# A minibinder against an Enterococcaceae ribonuclease P protein

A lone glutamate stands out among the lysines and arginines of this site on the ribonuclease P protein component from Enterococcaceae, a protein that works with a catalytic RNA to mature tRNA.

Target sequence: MKKAYRIKKEKEFQQIIENKQSFANRNFIVYVYESPENTHFRVGLSVGKKVGNAVTRNYVKRLIRTSLYDMKGMIQPNYNIVLIARPQVINLSLEEVKKNIVHVFKLANLMK

Starting binder, 81 residues: EEISDEEFESILSEFLTRAAEILEEYEDDDAEDKLDIIADELVELVKNASSKNKEIFKKVLRALAEEVGSFDMFNFMKALN

Here is the predicted structure of the unmutated complex.
């Protein structure tokens, strides 16, 4: 994803997590933090060690990034988010990853 | 067993060298992915360093995590608290 969409600073990540506004499905957890001045959403990704080895975790991150790139115009702009993959995500195709991200984003009111 | 200052210095030097190469060659998502692998590996080695050396490593790790925007690298640091 483009640099402008990336959350970088530790304090920004802490803000999002400590806000404790989270939503989940079987495959993902999303934390949301309203940022009214955004012109587009900003995101941080997490794929923990329970998902698999480093090669597997990178593969999962790439599926997530591809999915987010494909749907970026459909995501509400005024949020900073952290999207966390749960271990079951390893069993999903790209299409299934995208559907599950859309589903958890709908739960979180992140879809336009 | 606690790792020596010499062993820690070698680990830190390796980290800085590999990180510099990654940041020179890669950007954004690719830099994040490659740094996450190295950071995860080296945090496990540093777990047994002195408290002083752990704090040094965490400062370097935090700077690199903010450079690429890696949430997971911030989480890796928790193992050194």
């Amino acid at each position: 994803m483009k640099k402008a969409y990336r959350i970088k600073k530790e304090k920004e990540f802490q803000q999002i997590i400590e806000n404790k506004q989270s939503f989940a499905n079987r495959n993902f957890i999303v934390y949301v933090y309203e940022s009214p001045e955004n012109t587009h959403f900003r995101v941080g990704l997490s794929v923990g060690k329970k998902v698999g080895n480093a090669v597997t975790r990178n593969y999962v991150k790439r599926l997530i990034r591809t999915s987010l790139y494909d749907m970026k115009g459909m995501i509400q702009p005024n949020y900073n988010i952290v999207l966390i993959a749960r271990p079951q995500v390893i069993n999903l195709s790209l299409e299934e990853v995208k559907k599950n991200i859309v589903h958890v984003f709908k739960l979180a009111n992140l879809m336009k | 067993e606690e790792i020596s200052d010499e062993e820690f210095e070698s680990i830190l030097s390796e980290f800085l060298t590999r990180a510099a190469e990654i940041l020179e060659e890669y950007e954004d998502d690719d830099a994040e992915d490659k740094l996450d692998i190295i950071a995860d590996e080296l945090v496990e080695l540093v777990k047994n360093a002195s408290s002083k050396n752990k704090e040094i490593f965490k400062k370097v790790l935090r700077a690199l995590a903010e450079e690429v925007g890696s949430f997971d690298m911030f989480n890796f640091m928790k193992a050194l608290n």

That glutamate, the target's Glu10, lies in a helix beside Phe13 and Ile17. Substitutions always refer to the binder, and each mutant is built on and compared with the current lead, initially the starting design. Every structure and binding effect described here is a computational prediction, not a measurement.

## Helix 2 and the basic patch

Predicted binding to the target, given p.Asp28Gln and p.Asp40Gln, drops. Loop residue 28 still rests against the target's Lys3 and Arg6. In helix 2, Asp40 forms salt bridges with the target's Lys49 and Arg57, whereas glutamine only touches the lysine and hydrogen-bonds to the arginine. Lost negative charge is a plausible cause, though neither substitution is tested alone.

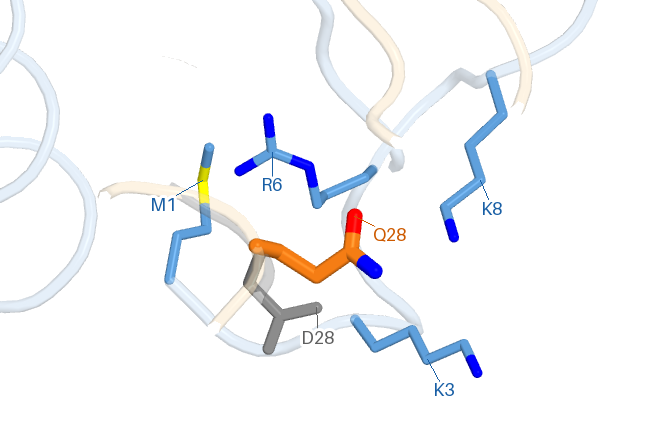
The p.Asp28Gln substitution near target Met1, Lys3, Arg6 and Lys8, with the old side chain gray, the new one orange and target residues blue. The close-ups each come from a single predicted structure, whose polar contacts are dashed; some don't hold up in repeat predictions, and the text doesn't count them.

When p.Asp30Gln and p.Glu32Tyr enter helix 2, modelled affinity falls. Residue 30 gives up its salt bridge to the target's Arg62. Glu32 pairs with the target's Arg6, Lys61 and Arg65, but tyrosine merely lies against Arg6. Neutral side chains seem poorly suited to this basic surface, although the two effects cannot be separated.

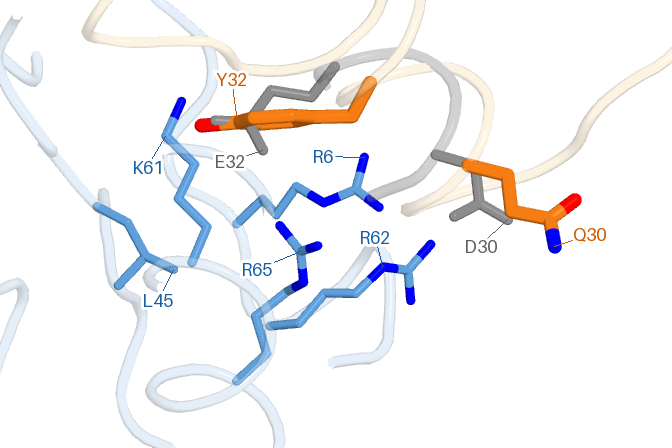
The p.Asp30Gln and p.Glu32Tyr substitutions with target Arg6, Lys61, Arg62 and Arg65.

Next to the current lead, the p.Ile37Glu mutant is predicted to bind about equally well. Glutamate keeps this helix 2 position in contact with the target's Ala54 and adds a hydrogen bond to its Asn58. It finds no salt bridge, which may be why the extra charge brings no gain. Ile37 stays.

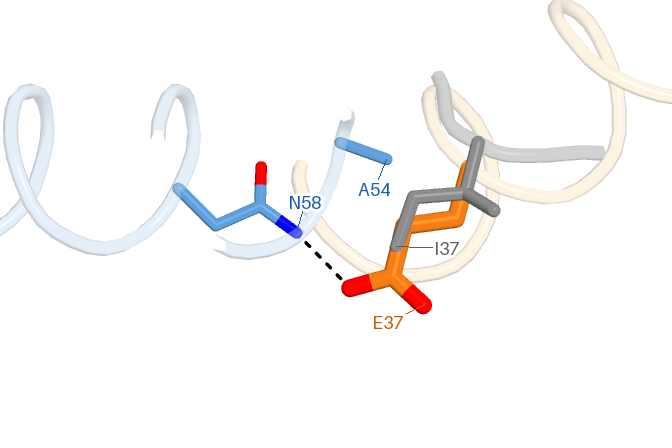
The p.Ile37Glu substitution beside target Ala54 and Asn58.

Against the current lead, the mutant combining p.Asp29Pro and p.Glu67Asp likely loses heavily on binding, and no reliable complex emerges. In the lead, Asp29 of helix 2 hydrogen-bonds to the backbone of the target's Met1 and forms salt bridges with its Arg6 and Arg65, which proline cannot do. Glu67 of helix 3 bonds to the target's Lys8 through its backbone, as aspartate could in principle. Suspicion therefore falls on position 29, without proof.

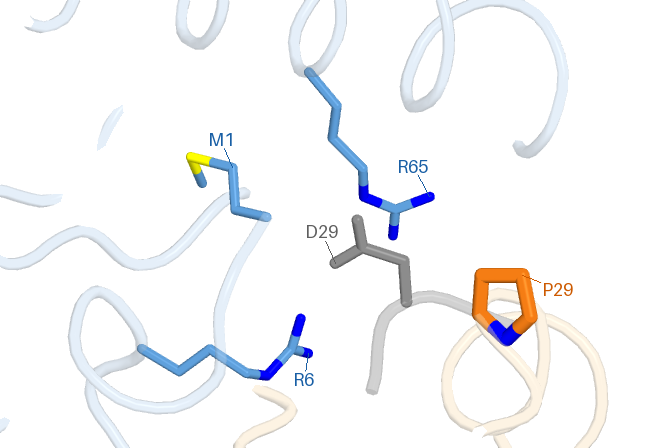
The p.Asp29Pro substitution, overlaid on the earlier design's pose, with target Met1, Arg6 and Arg65.

## Helices 3 and 4, with helix 1

The computed binding verdict for p.Arg62Leu is a decline. The binder's Arg62, in helix 3, pairs with the target's Glu10, while leucine offers that carboxylate only nonpolar contact. The salt bridge from binder Glu44 to target Lys49 also disappears. This acidic spot appears to prefer a partner that complements its charge.

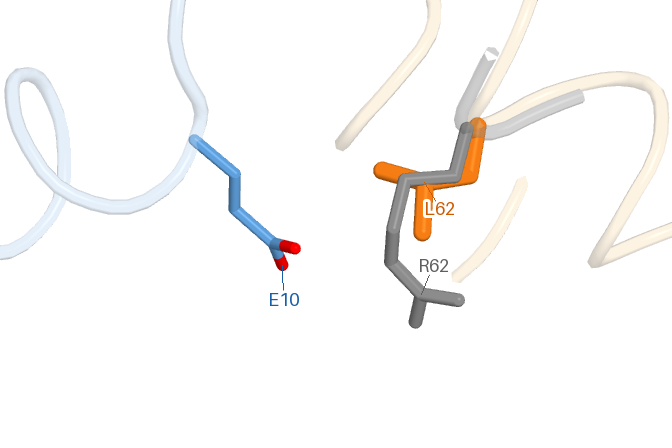
The p.Arg62Leu substitution facing target Glu10.

With p.Asp72Thr, predicted binding weakens. Asp72 in helix 4 hydrogen-bonds to the target's Ser46 and Val47 backbone and forms a salt bridge with its Lys61. Threonine, neutral and branched, only grazes the target's Leu45, Val47 and Lys61. Binder Asp33 picks up the lysine, but apparently cannot make up for the lost network.

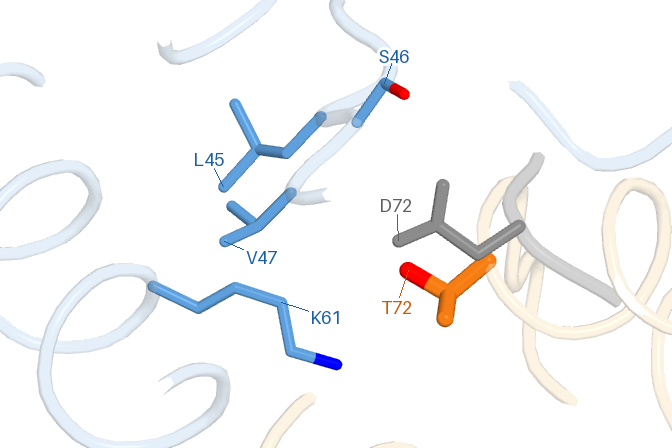
The p.Asp72Thr substitution among target Leu45, Ser46, Val47 and Lys61.

Introducing p.Lys78Tyr raises the expected affinity. Lys78 in helix 4 has no lasting contact with the target, whereas tyrosine hydrogen-bonds to the target's Glu10. That bond may explain the gain, perhaps helped by removing a positive charge near a basic protein. This mutant becomes the current lead.

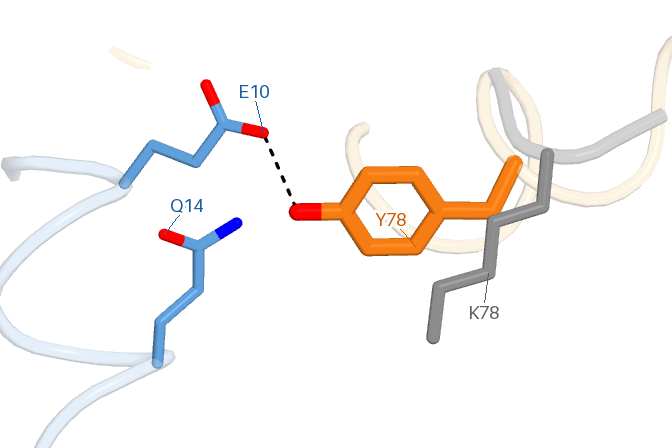
The p.Lys78Tyr substitution with target Glu10 and Gln14.

Compared with that lead, the mutant carrying p.Glu9Arg and p.Leu16Lys is predicted to bind better. Neither helix 1 position makes steady contact with the target before or after, so the contacts do not explain the result, and neither substitution can be credited alone. Both are carried forward, with Tyr78, in the current lead.

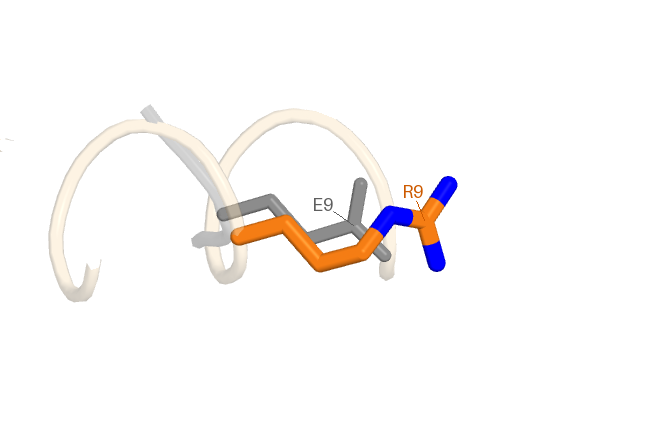
The p.Glu9Arg substitution, with no target residue close enough to be drawn.

Set against the current lead, p.Glu66Phe likely loses by a wide margin, and its placement on the target is uncertain. Glu66 in helix 3 forms a salt bridge with the target's Lys9 and a hydrogen bond to the backbone of its Glu10. A bulky phenyl ring supplies neither, a loss that probably outweighs any relief of repulsion between the neighboring glutamates.

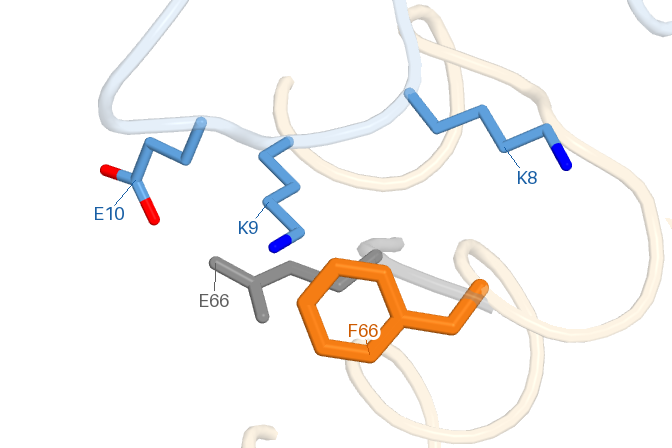
The p.Glu66Phe substitution near target Lys8, Lys9 and Glu10.

## The aromatic patch and the edges of the interface

For p.Phe71Ala, the modelled verdict is steady binding. Phe71 in helix 4 nestles against the target's Phe13, Ile17, Ser46 and Val82, of which alanine reaches only Phe13. Meanwhile, binder Phe74 gains contact with target Lys9, and binder Tyr78 hydrogen-bonds to target Gln14. These adjustments may offset the missing ring. The lead keeps Phe71.

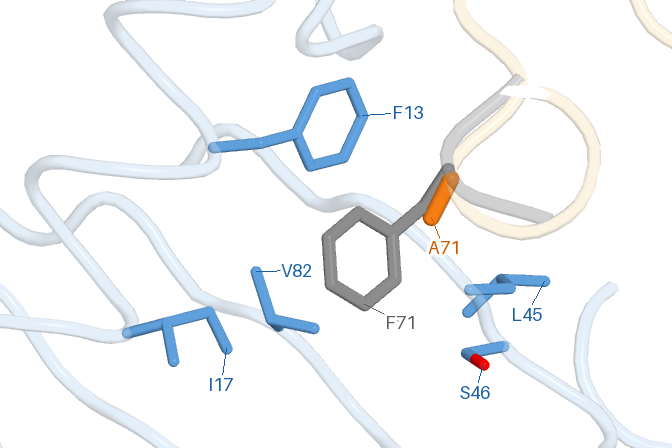
The p.Phe71Ala substitution with target Phe13, Ile17, Ser46 and Val82.

Computed binding, given p.Glu2Lys, stays about level. This loop position at the binder's amino terminus has no stable target contact with either charge, consistent with the small effect. The substitution is not kept.

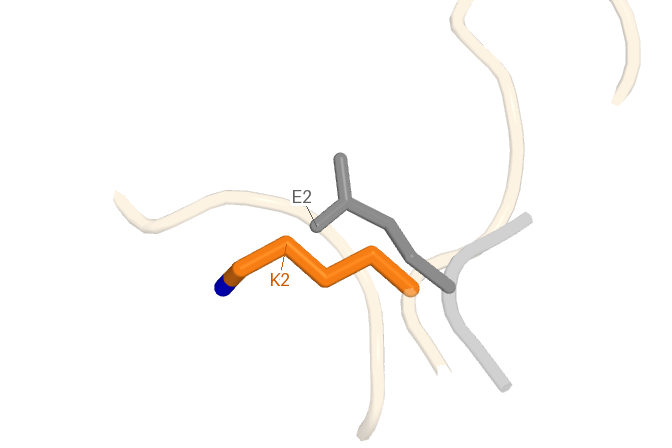
The p.Glu2Lys substitution, with no target residue near enough to show.

When p.Asp29Tyr is put into helix 2, predicted affinity falls sharply, and no dependable binding pose is found. Tyrosine cannot reproduce aspartate's salt bridges to the target's Arg6 and Arg65. Proline lacks that charge too, so losing the Asp29 carboxylate could account for both results at this position.

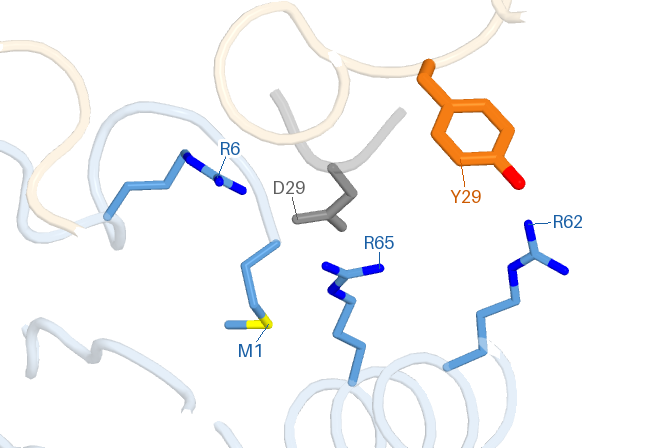
The p.Asp29Tyr substitution, overlaid on the earlier design's pose, with target Met1, Arg6, Arg62 and Arg65.

Next to the current lead, the p.Phe74His mutant is expected to bind far worse. Like phenylalanine, histidine at this helix 4 position lies against the target's Glu10 and Phe13, and it adds a hydrogen bond to the target's Lys8 backbone. However, binder Asp28 loses touch with target Lys3 and Arg6, and binder Glu66 loses its salt bridge to target Lys9. The smaller, more polar ring may seat the binder less well, though the local contacts hardly explain so large a drop.

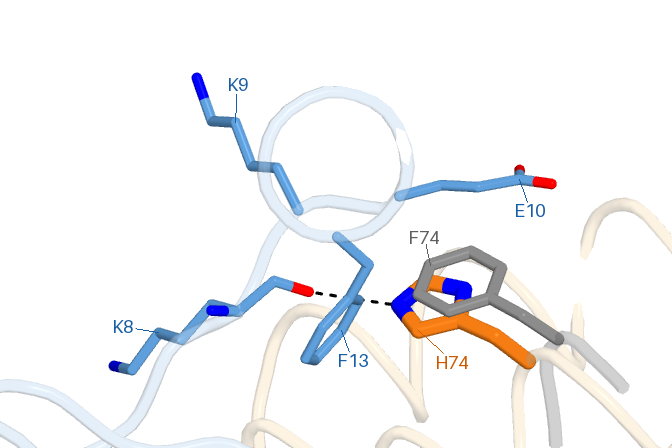
The p.Phe74His substitution with target Lys8, Lys9, Glu10 and Phe13.

Against the current lead, p.Ile37Glu together with p.Asn75Met likely ties on binding. Glu37 again meets the target's Ala54, this time without the bond to Asn58. In helix 4, Asn75 only brushes the target's Ser46, and methionine finds no regular partner. Neither substitution is retained.

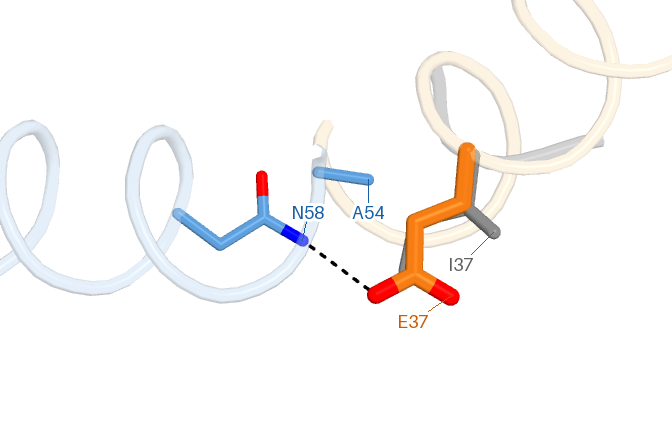
The p.Ile37Glu substitution next to target Ala54 and Asn58.

The predicted verdict for p.Asn75Met alone is essentially unchanged binding. The faint contact with the target's Ser46 again vanishes, suggesting that it contributes little, and the lead stands.

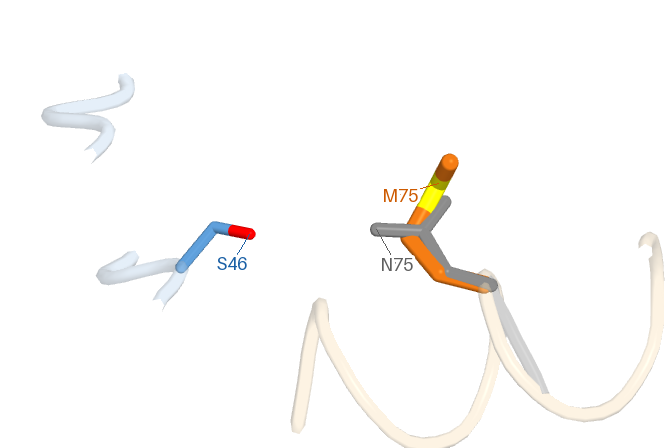
The p.Asn75Met substitution beside target Ser46.

Modelled binding, given both p.Phe71Ala and p.Asn75Met, remains about level. Ala71 touches the target's Phe13 and Gly44, and Met75 now also reaches Phe13, perhaps using room left by the missing ring. Binder Phe74 gains contact with target Lys8 and Lys9, while binder Asp28 loses target Lys3 and Arg6. The rearrangement brings no clear advantage and is not kept.

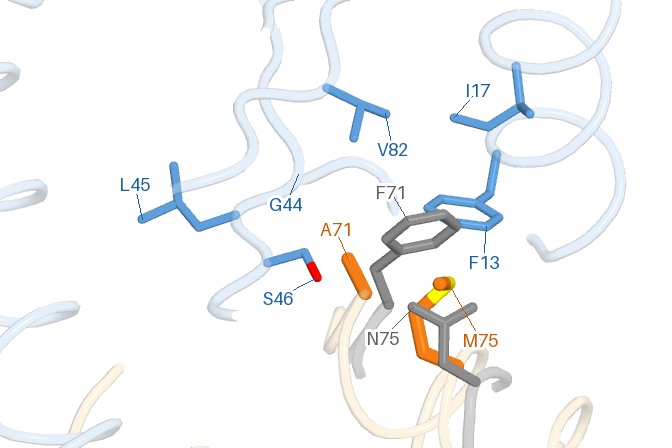
The p.Phe71Ala and p.Asn75Met substitutions with target Phe13, Ile17, Gly44 and Ser46.

## The interface as a whole

The best design overall carries p.Glu9Arg, p.Leu16Lys and p.Lys78Tyr. It is predicted to bind far better than the starting design, with a confidently modelled interface.

Final binder: EEISDEEFRSILSEFKTRAAEILEEYEDDDAEDKLDIIADELVELVKNASSKNKEIFKKVLRALAEEVGSFDMFNFMYALN

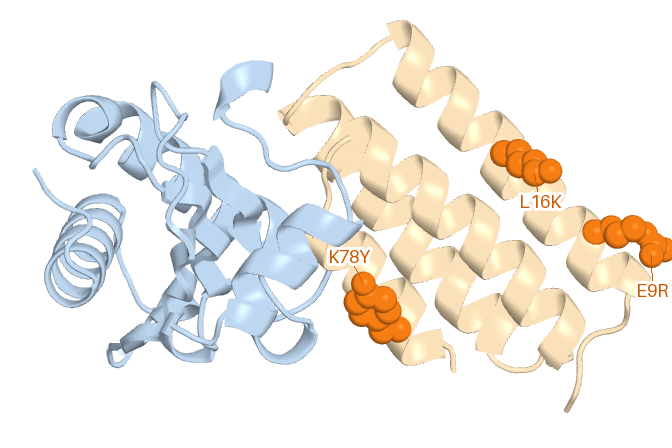
The whole final complex, with the target pale blue, the binder pale orange and side chains that differ from the start as orange spheres.

The predictions favor a binder that meets the target's basic residues with well-placed carboxylates. Single substitutions support Asp29 against the target's Arg6 and Arg65, Glu66 against its Lys9, and Asp72 against its Ser46, Val47 and Lys61. Paired substitutions point less firmly to Glu32 and Asp40. Around the target's Glu10 and Phe13, the favored binder residues are a positive Arg62, a hydrogen-bonding Tyr78 and a nonpolar, aromatic Phe74. Binder Arg9 and Lys16 are favored as a pair, for reasons the contacts do not reveal.

Binder positions 2, 37, 71 and 75 tolerate the replacements tried, even though Phe71 looks well packed. The changes to avoid, by these predictions, are neutralizing the paired charges, putting bulky rings in place of Asp29 or Glu66, and trading Phe74 for the more polar histidine.